Interviewer: We start from an antibody Fv and ask how it sits on its target, the bacterial small ribosomal subunit protein uS17. Target sequence: MAEPNPPHSQIPPPVPAAYTRGSRKTRTGEVISSSMNKTIVVRTVTRVPHPKFGKIVSQMKKFYVHDEANKAKTGDTVRIMETRPLSKLKRWRLVEIIQK
The starting design, VH and VL: VH: DVQLQESGPSLVKPSQTLSLTCSVTGDSIFSGFWSWIRKFPGNRLEYMGYVLSEDFIFYNPSLKSRISITRDTSKNQYYLDLNSVTTEDTATYYCANFNLYYWGQGTLVTVSA VL: DIVLTQSPATLSVTPGNSVSLSCRASQSVENSLHWYQQKSHESPRLLIKYAKIRESGIPSRFRGRGRGTRFRLSINSVETEDFGMYFCQQSEDDRKTFGGGTKLEIK

Folding the sequences together gives this model.
Amino acid sequence: MAEPNPPHSQIPPPVPAAYTRGSRKTRTGEVISSSMNKTIVVRTVTRVPHPKFGKIVSQMKKFYVHDEANKAKTGDTVRIMETRPLSKLKRWRLVEIIQK
Amino acid sequence: DVQLQESGPSLVKPSQTLSLTCSVTGDSIFSGFWSWIRKFPGNRLEYMGYVLSEDFIFYNPSLKSRISITRDTSKNQYYLDLNSVTTEDTATYYCANFNLYYWGQGTLVTVSA
Amino acid sequence: DIVLTQSPATLSVTPGNSVSLSCRASQSVENSLHWYQQKSHESPRLLIKYAKIRESGIPSRFRGRGRGTRFRLSINSVETEDFGMYFCQQSEDDRKTFGGGTKLEIK
Repeated sequence: MAEPNPPHSQIPPPVPAAYTRGSRKTRTGEVISSSMNKTIVVRTVTRVPHPKFGKIVSQMKKFYVHDEANKAKTGDTVRIMETRPLSKLKRWRLVEIIQK
Repeated sequence: DVQLQESGPSLVKPSQTLSLTCSVTGDSIFSGFWSWIRKFPGNRLEYMGYVLSEDFIFYNPSLKSRISITRDTSKNQYYLDLNSVTTEDTATYYCANFNLYYWGQGTLVTVSA
Repeated sequence: DIVLTQSPATLSVTPGNSVSLSCRASQSVENSLHWYQQKSHESPRLLIKYAKIRESGIPSRFRGRGRGTRFRLSINSVETEDFGMYFCQQSEDDRKTFGGGTKLEIK
């Protein structure tokens, strides 16, 4: 029977929950450019009611996404997660390649 | 090719801190998200949280006042600290990658006086 | 909070027969619903990701379907190696909630 290991963290009592909450937004989309170093461009398509007519239309958005390992290629379906700004345009991070 | 291995004590007394290490081989932990999960007696699984960096973490709200997940990239290891344990924290603890594709073998930790 | 309810809790089957396992989410998880198998003394193994996508190396007798709040895992012609626990898990939010599991056992 071994004694428990000492704690690895030297951080005192828990930080406020707002910083550690799992409320970061995620999106699924298609990689439309992978030519930049550690950056991909992802296009998402959502279906939303038209603000005046109520008819469902497609809305497209582009995101600049951090890909630390340069894993994603144009044409991949990916999941991305909102993060603190990494640059002026880059506020998302690649978390998964769903389909290639 | 990625392998994860949990290590730490198998018995912890109530009110102590449960501390576990996950050693990762076959990939660097620097650029990825890394998870802890536990399975209670009776086959209930609970996702505990993940770490990417000091500024990018998630802790399950049920554990937020007691849990800390940290990492040491020079050792390619990441860690679980769970404070103030009770017998209800008895479980098998697993480390895994973010998407839960790769799991360690699990280590049973019993909390008992 | 997203709650995943699996049914039945236990499913007894003779090898060669087919089964279907249910997972219901208390609110929509879109297609972010995944299925795991866990045999005795083993770690969980990913079978199906994003409701329908079979993980590499998983036999074709495993099929997933569903979207939103209702999901099913089908196993056609159950083999003796298939007995064990089956869990659904959502990744729509960071809580990554698991269902309570279905035990698949020999009849």
How does it sit?

Designer: It lies across a strongly basic face of uS17. In VH, F33 and F98 cover target M81, R93 and V95 between them, L52 lies on R93, and F56 covers R24, M81 and T83. Y50 hydrogen-bonds to R24, while N99 and Y101 reach V95 and E96. In VL, Y50 hydrogen-bonds to E96 and packs on I98, and S32 and E92 engage R79. VH framework residues touch the target's N-terminal stretch. Numbering simply runs along each chain. All of this, poses and outcomes alike, is computed from predicted structures judged at the interface; nothing is measured.

Interviewer: Trial 1 is VH F56G/VL Y50R, one replacement in CDR-H2 and one in CDR-L2. What happens?

Designer: Predicted binding is sharply reduced, and the working design stays. F56 loses its whole side chain, and Y50 gives up its ring and hydroxyl for a positive charge. The model finds no dependable pose, so new contacts can't be read. Losing two aromatic surfaces at once is a likely reason, but the pair can't be separated.

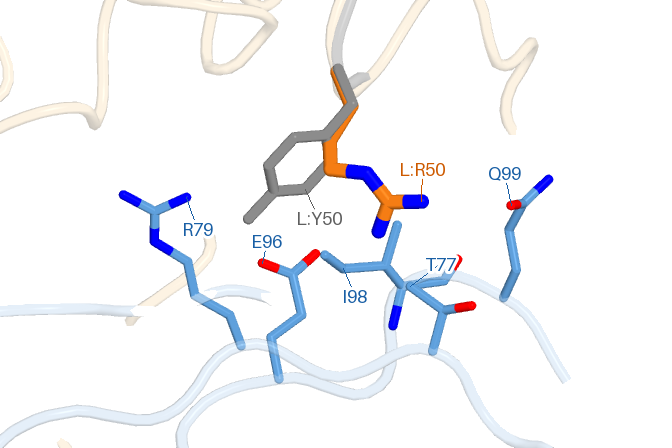
VL Y50R laid onto the earlier pose, with the old side chain gray, the new one orange and target T77, R79, E96, I98 and Q99 blue. Throughout, dashed lines are the polar contacts of just the one model drawn; a bond that most other predictions lack is treated as absent in the text.

Interviewer: Trial 2 joins four: VH I57Y/N99H and VL Y50I/D94N. How do they fare?

Designer: They rank far worse, so none is kept. Before the change, the I57 backbone bonds to target R24, the N99 side chain bonds to the V95 backbone, and VL Y50 holds E96. D94 only grazes R24 and M81. The new pose is unreliable. Isoleucine can't hydrogen-bond to E96 through its side chain, which may contribute, but no single replacement can be blamed.

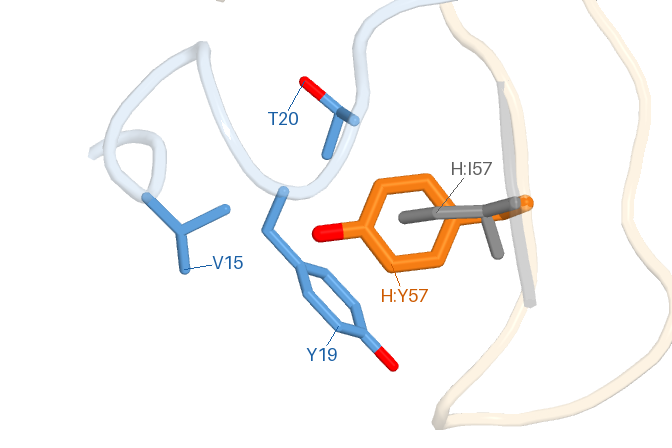
VH I57Y laid onto the earlier pose, with target V15, Y19 and T20.

Interviewer: Trial 3 is VH F33W/Y50L, in CDR-H1 and CDR-H2. Does the interface accept it?

Designer: It is strongly disfavored by the calculation, and the working design is unchanged. F33 packs on target R93 and V95, and Y50 hydrogen-bonds to R24. Tryptophan is bulkier, while leucine has no polar group for R24. Either could hurt, and without a trustworthy pose the two stay tangled.

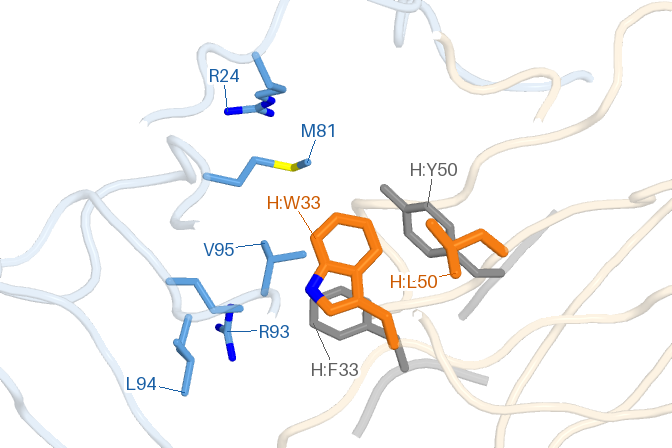
VH F33W and Y50L, with target R24, M81, R93, L94 and V95.

Interviewer: Trial 4 is VH S31D/Y101D with VL S32G/I53M. What is the result?

Designer: The modelled interface deteriorates badly, and nothing carries forward. S31 packs on target E68 and Y101 hydrogen-bonds to E96, so both aspartates put negative charge near an acid, a plausible source of repulsion. S32G also removes the side chain that bonds to R79, and I53 had rested on Q99. The pose is too uncertain to apportion the loss.

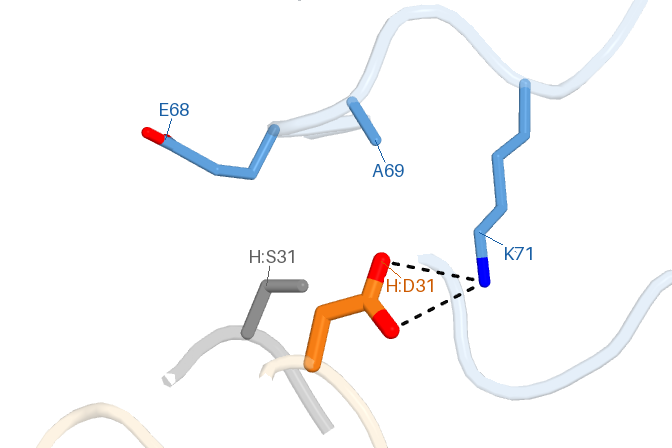
VH S31D, with target E68, A69 and K71.

Interviewer: Trial 5 is VH I57W/VL Y50E. Better or worse?

Designer: It ranks worse, and the working design stands. W57 keeps the backbone hydrogen bond to target R24. E50 gains a salt bridge with R79 and still packs on I98, but gives up its contacts with E96, and VH Y101 loses its hydrogen bond there too. An acid facing E96 is probably unwelcome, though the tryptophan may share the blame.

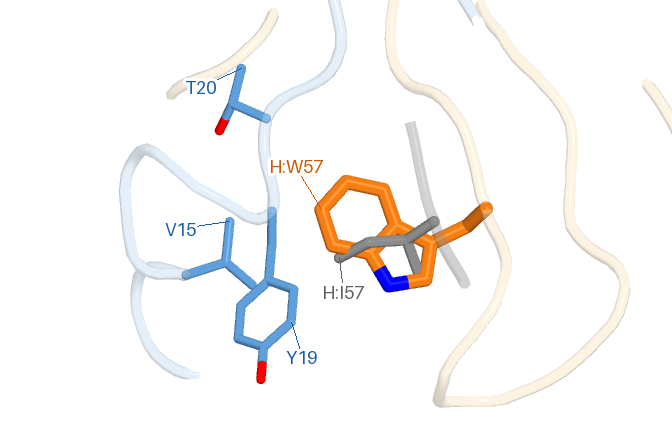
VH I57W, with target V15, Y19 and T20.

Interviewer: Trial 6 is a single replacement, VL Y50T. What does it do alone?

Designer: Predicted binding falls steeply, and the tyrosine stays. Here the effect belongs to this position. Threonine keeps a hydroxyl but has no ring to cover target E96 and I98, so lost size is the likely reason. The modelled pose isn't firm enough to show what replaces those contacts.

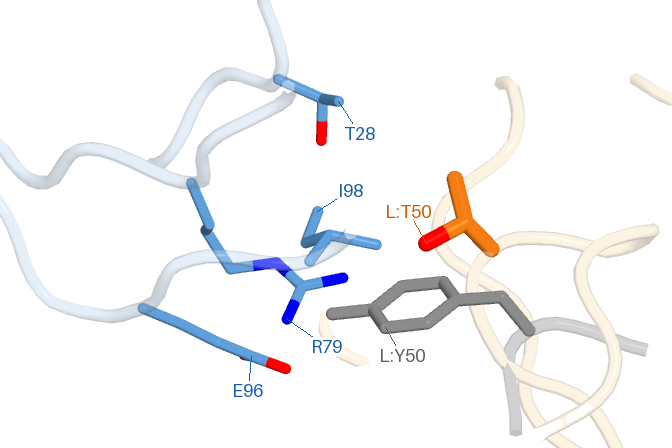
VL Y50T, with target T28, R79, E96 and I98.

Interviewer: Trial 7 is VH Y50F/F58V with VL E92Y/D94L. How does the calculation judge it?

Designer: Much worse, so the working design holds. Y50F removes the hydroxyl that bonds to target R24, and E92Y removes the charge paired with R79. D94L swaps an acid for a greasy side chain near R24, while F58 had no steady contact to lose. Less polarity against arginines is a reasonable suspicion, but the pose is unclear and the four can't be separated.

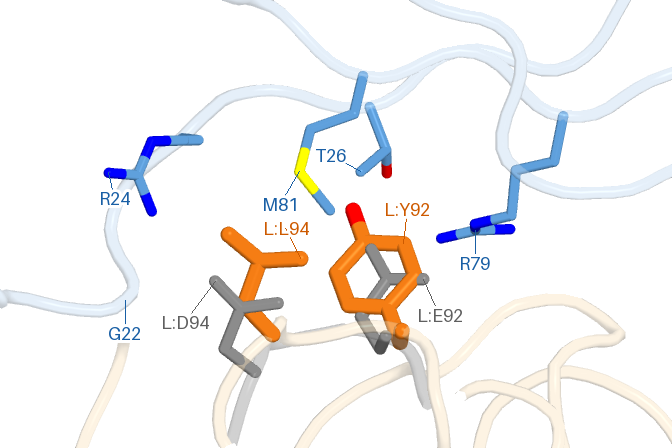
VL D94L and E92Y laid onto the earlier pose, with target G22, R24, T26, R79 and M81.

Interviewer: Trial 8 is VH L52D/F56D/Y101R with VL I53L. Where does that land?

Designer: It ranks worse, and none of the four is kept. D52 forms a salt bridge with target R93, and D56 forms salt bridges with R24 and R84. L53 still packs on Q99. But R101 has no steady contact in place of the tyrosine's bond to E96, the pose shifts, and framework contacts at P4 and M1 disappear. The new charge pairs seemingly don't repay what is lost.

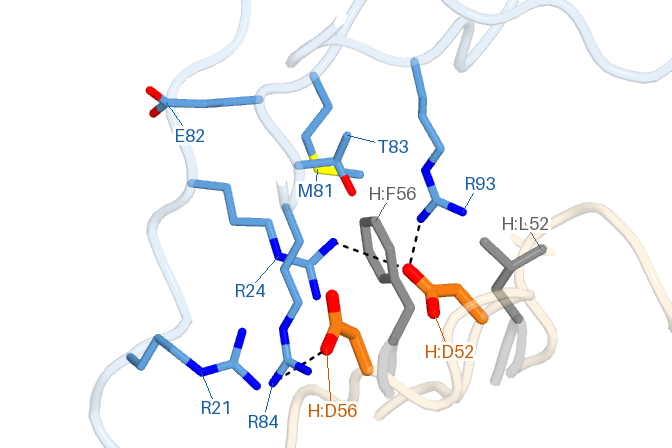
VH F56D and L52D, with target R21, R24, M81, E82, T83, R84 and R93.

Interviewer: Trial 9 is VH F56Q/N99S, in CDR-H2 and CDR-H3. What follows?

Designer: Predicted binding is greatly reduced, and the working design is untouched. Glutamine brings neither the phenylalanine's ring for target R24, M81 and T83 nor a charge for the arginines. Serine is shorter than the asparagine that reaches the V95 backbone. Both may matter, but the pose is unresolved.

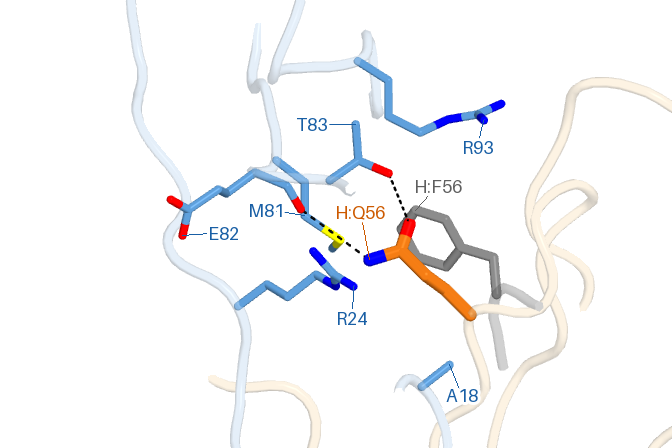
VH F56Q, with target A18, R24, M81, E82, T83 and R93.

Interviewer: Trial 10 is VH F56D/VL D94E. Does this pair help or hurt?

Designer: Predicted binding is improved, and both replacements enter the working design. D56 trades the ring's packing for salt bridges with target R24 and R93 and a hydrogen bond to T83. E94, one carbon longer than aspartate, now forms a salt bridge with R21 and hydrogen-bonds to R24. The pose shifts, bringing VH F33 and Y50 onto M81, while VL I53 leaves Q99. Acids facing a cluster of arginines make chemical sense, but the pair shares the credit.

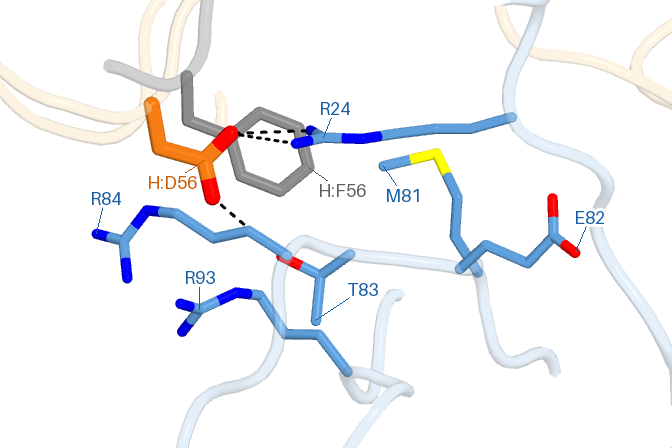
VH F56D, with target R24, M81, E82, T83, R84 and R93.

Interviewer: Trial 11 is VH L52D/Y101Q, on that updated design. What now?

Designer: It ranks worse, and both original residues stay. D52 again forms a salt bridge with target R93, replacing leucine's packing. Q101 makes no steady contact, whereas Y101 both packs on and hydrogen-bonds to E96. Framework contacts at N5 and H8 also go. The lost ring at 101 is a likely cost, though L52D may add to it.

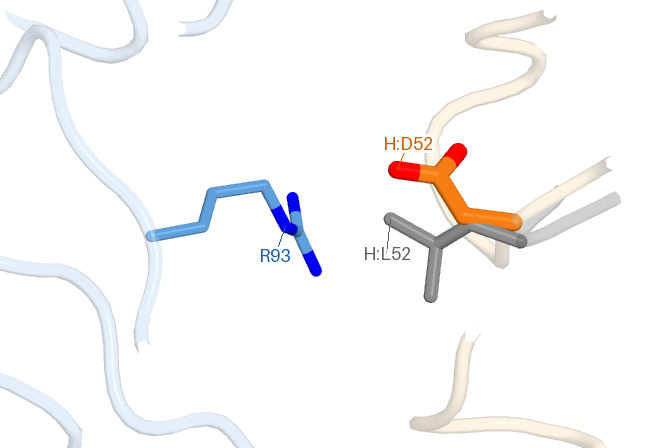
VH L52D, with target R93.

Interviewer: Trial 12 is VH F33Y alone, adding one hydroxyl in CDR-H1. Does it matter?

Designer: Yes, it is favored by the calculation, and Y33 joins the working design. The ring still packs on target M81, R93 and V95. VH F30 gains packing on E68, while D56 loses its salt bridge with R93. The hydroxyl may suit these polar surroundings, but the contacts don't fully explain the gain.

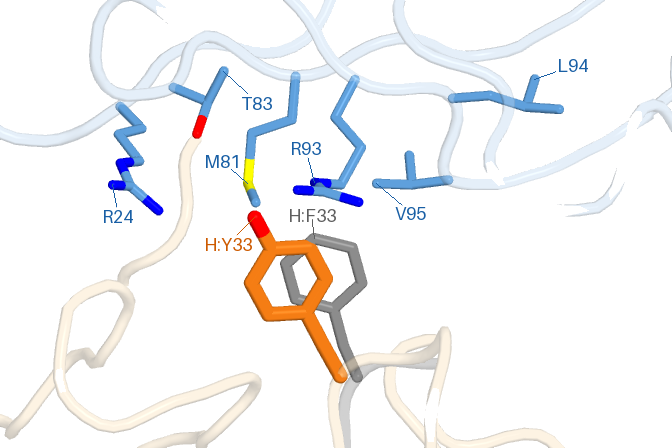
VH F33Y, with target R24, M81, T83, R93, L94 and V95.

Interviewer: Trial 13 is VH L52Q, also alone. Can an amide stand in for leucine?

Designer: Not by this prediction: it ranks far worse, and L52 remains. Q52 has no steady contact where leucine packs on target R93. D56 regains its salt bridge with R93, but F30 and S31 leave E68 and Y33 leaves V95. Leucine's greasy bulk probably matters here.

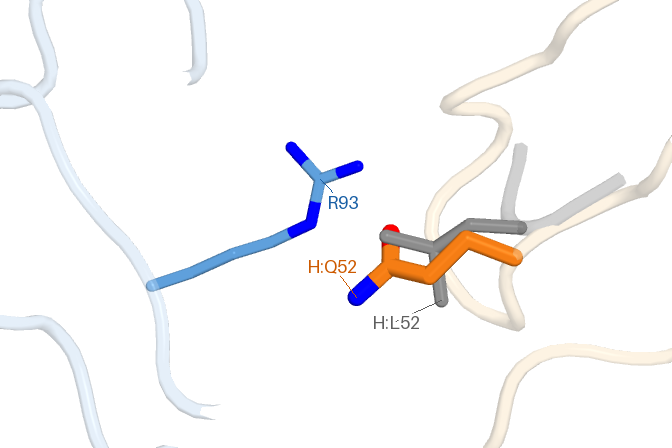
VH L52Q, with target R93.

Interviewer: Trial 14 is VH Y33F/VL E92A. What do they do together?

Designer: The modelled interface deteriorates, and neither is kept. F33 holds the same packing as Y33. A92 keeps its hydrogen bonds to target T26, including those made by its backbone, but loses the salt bridges with R27 and R79. Contacts at H8 and E68 vanish too, while D56 regains R93. Lost charge is a fair suspicion, but the missing Y33 hydroxyl may count as well.

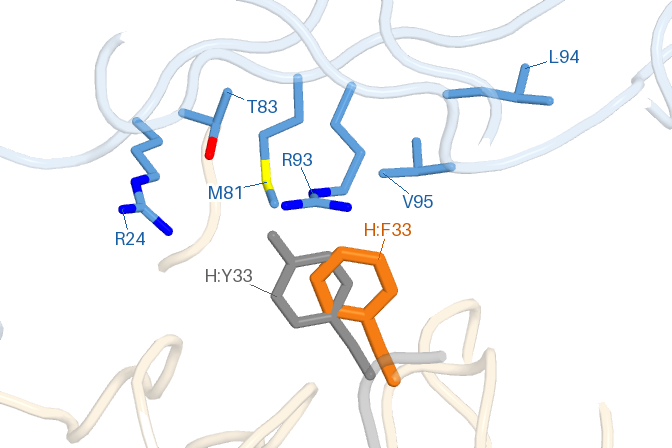
VH Y33F, with target R24, M81, T83, R93, L94 and V95.

Interviewer: Trial 15 is VH Y50M/F58W, both in CDR-H2. Does the swap pay?

Designer: No, predicted binding is reduced, and the working design stays. M50 still packs on target M81 but can't hydrogen-bond to R24. W58 only grazes S23 and R24. Y33 picks up a bond to R24, yet bonds from D56 to T83, the I57 backbone to R21, and N99 to V95 are lost. The missing hydroxyl at 50 is a likely part of the cost.

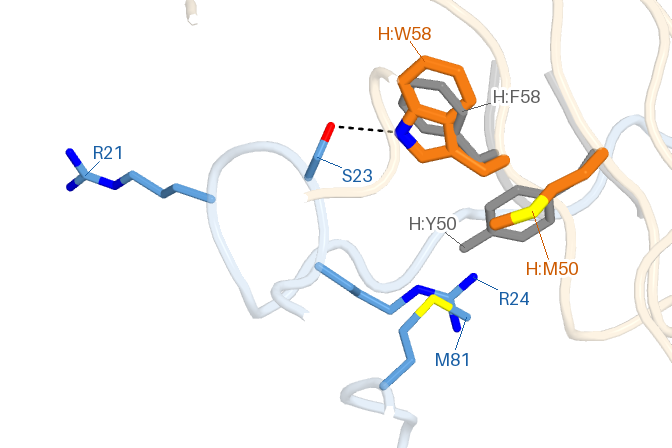
VH Y50M and F58W, with target R21, S23, R24 and M81.

Interviewer: Trial 16 is VH I57Y with VL N31D/E92L/D93W. How does this group rank?

Designer: It ranks better, and all four replacements are carried forward. Y57 keeps the backbone bond to target R21, and D31 makes no steady contact. L92 gives up salt bridges with R27 and R79 but packs on K25 and keeps its backbone bonds to T26. W93 spreads from S23 onto R24 and K25. Elsewhere in VL, E30 pairs with K25 and K49 with E96. Broader packing over the basic strand may help, but credit belongs to the group.

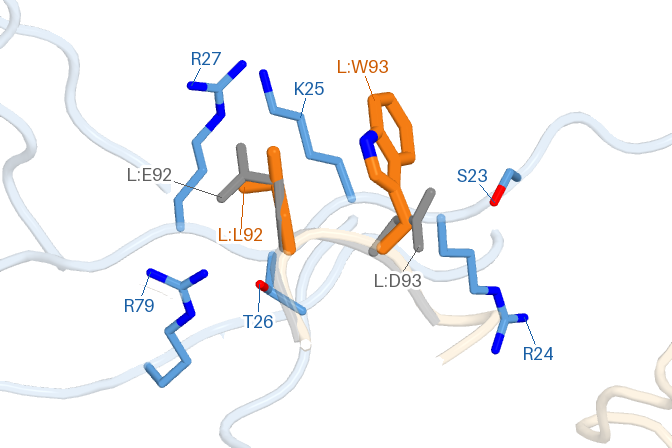
VL E92L and D93W, with target S23, R24, K25, T26, R27 and R79.

Interviewer: Trial 17 is VL Y50M alone. Can methionine replace that tyrosine?

Designer: It is disfavored, so Y50 stays. M50 still packs on target R79 and I98 but loses both the packing on E96 and the hydrogen bond to it. S91 gains bonds to R79, which evidently don't compensate. A flexible greasy chain seems to lack what a ring with a hydroxyl offers.

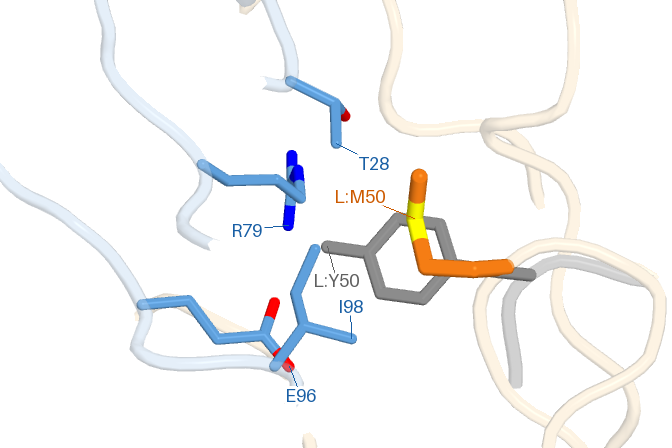
VL Y50M, with target T28, R79, E96 and I98.

Interviewer: So which design ends up best?

Designer: The one from trial 16, predicted to rank far better than the start. It carries VH F33Y, F56D and I57Y, and VL N31D, E92L, D93W and D94E. Final sequence: VH: DVQLQESGPSLVKPSQTLSLTCSVTGDSIFSGYWSWIRKFPGNRLEYMGYVLSEDDYFYNPSLKSRISITRDTSKNQYYLDLNSVTTEDTATYYCANFNLYYWGQGTLVTVSA VL: DIVLTQSPATLSVTPGNSVSLSCRASQSVEDSLHWYQQKSHESPRLLIKYAKIRESGIPSRFRGRGRGTRFRLSINSVETEDFGMYFCQQSLWERKTFGGGTKLEIK

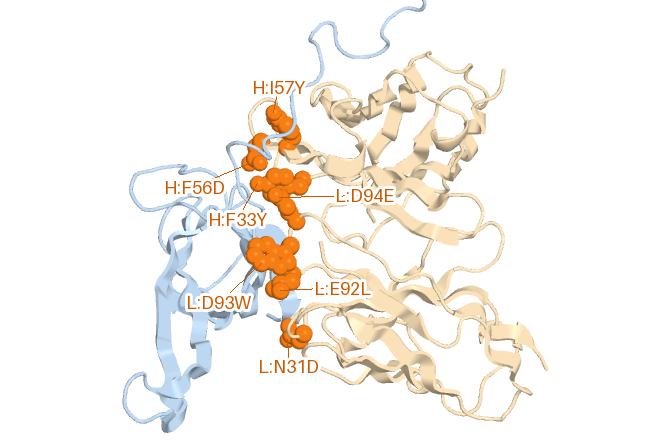
The whole final complex, target pale blue and binder pale orange, with side chains that differ from the start as orange spheres.

Interviewer: What does this target want from a binder?

Designer: The predictions favor acids where arginines cluster: D56 in VH against target R24, and E94 in VL against R21 and R24, though those two arrive together. They favor a tyrosine at VL 50, whose ring and hydroxyl serve E96 and I98; threonine and methionine both fail there alone. VH 52 wants leucine on R93. Glutamine fails alone, and aspartate ranks worse in both groups that include it, despite its salt bridge.

VH 33 favors tyrosine over M81, R93 and V95. VH Y50, N99 and Y101 look worth keeping for R24, V95 and E96, but their replacements were only tried in company. At VL 92 and 93, leucine and tryptophan over K25 and its neighbors belong to a favorable group, so a salt bridge at 92 seems dispensable in that setting.

What to avoid is shrinking the ring at VL 50, putting a polar side chain at VH 52, or assuming a new charge pair repays lost packing. Extra acids near E68 or E96 also look risky, though that evidence comes only from combined replacements.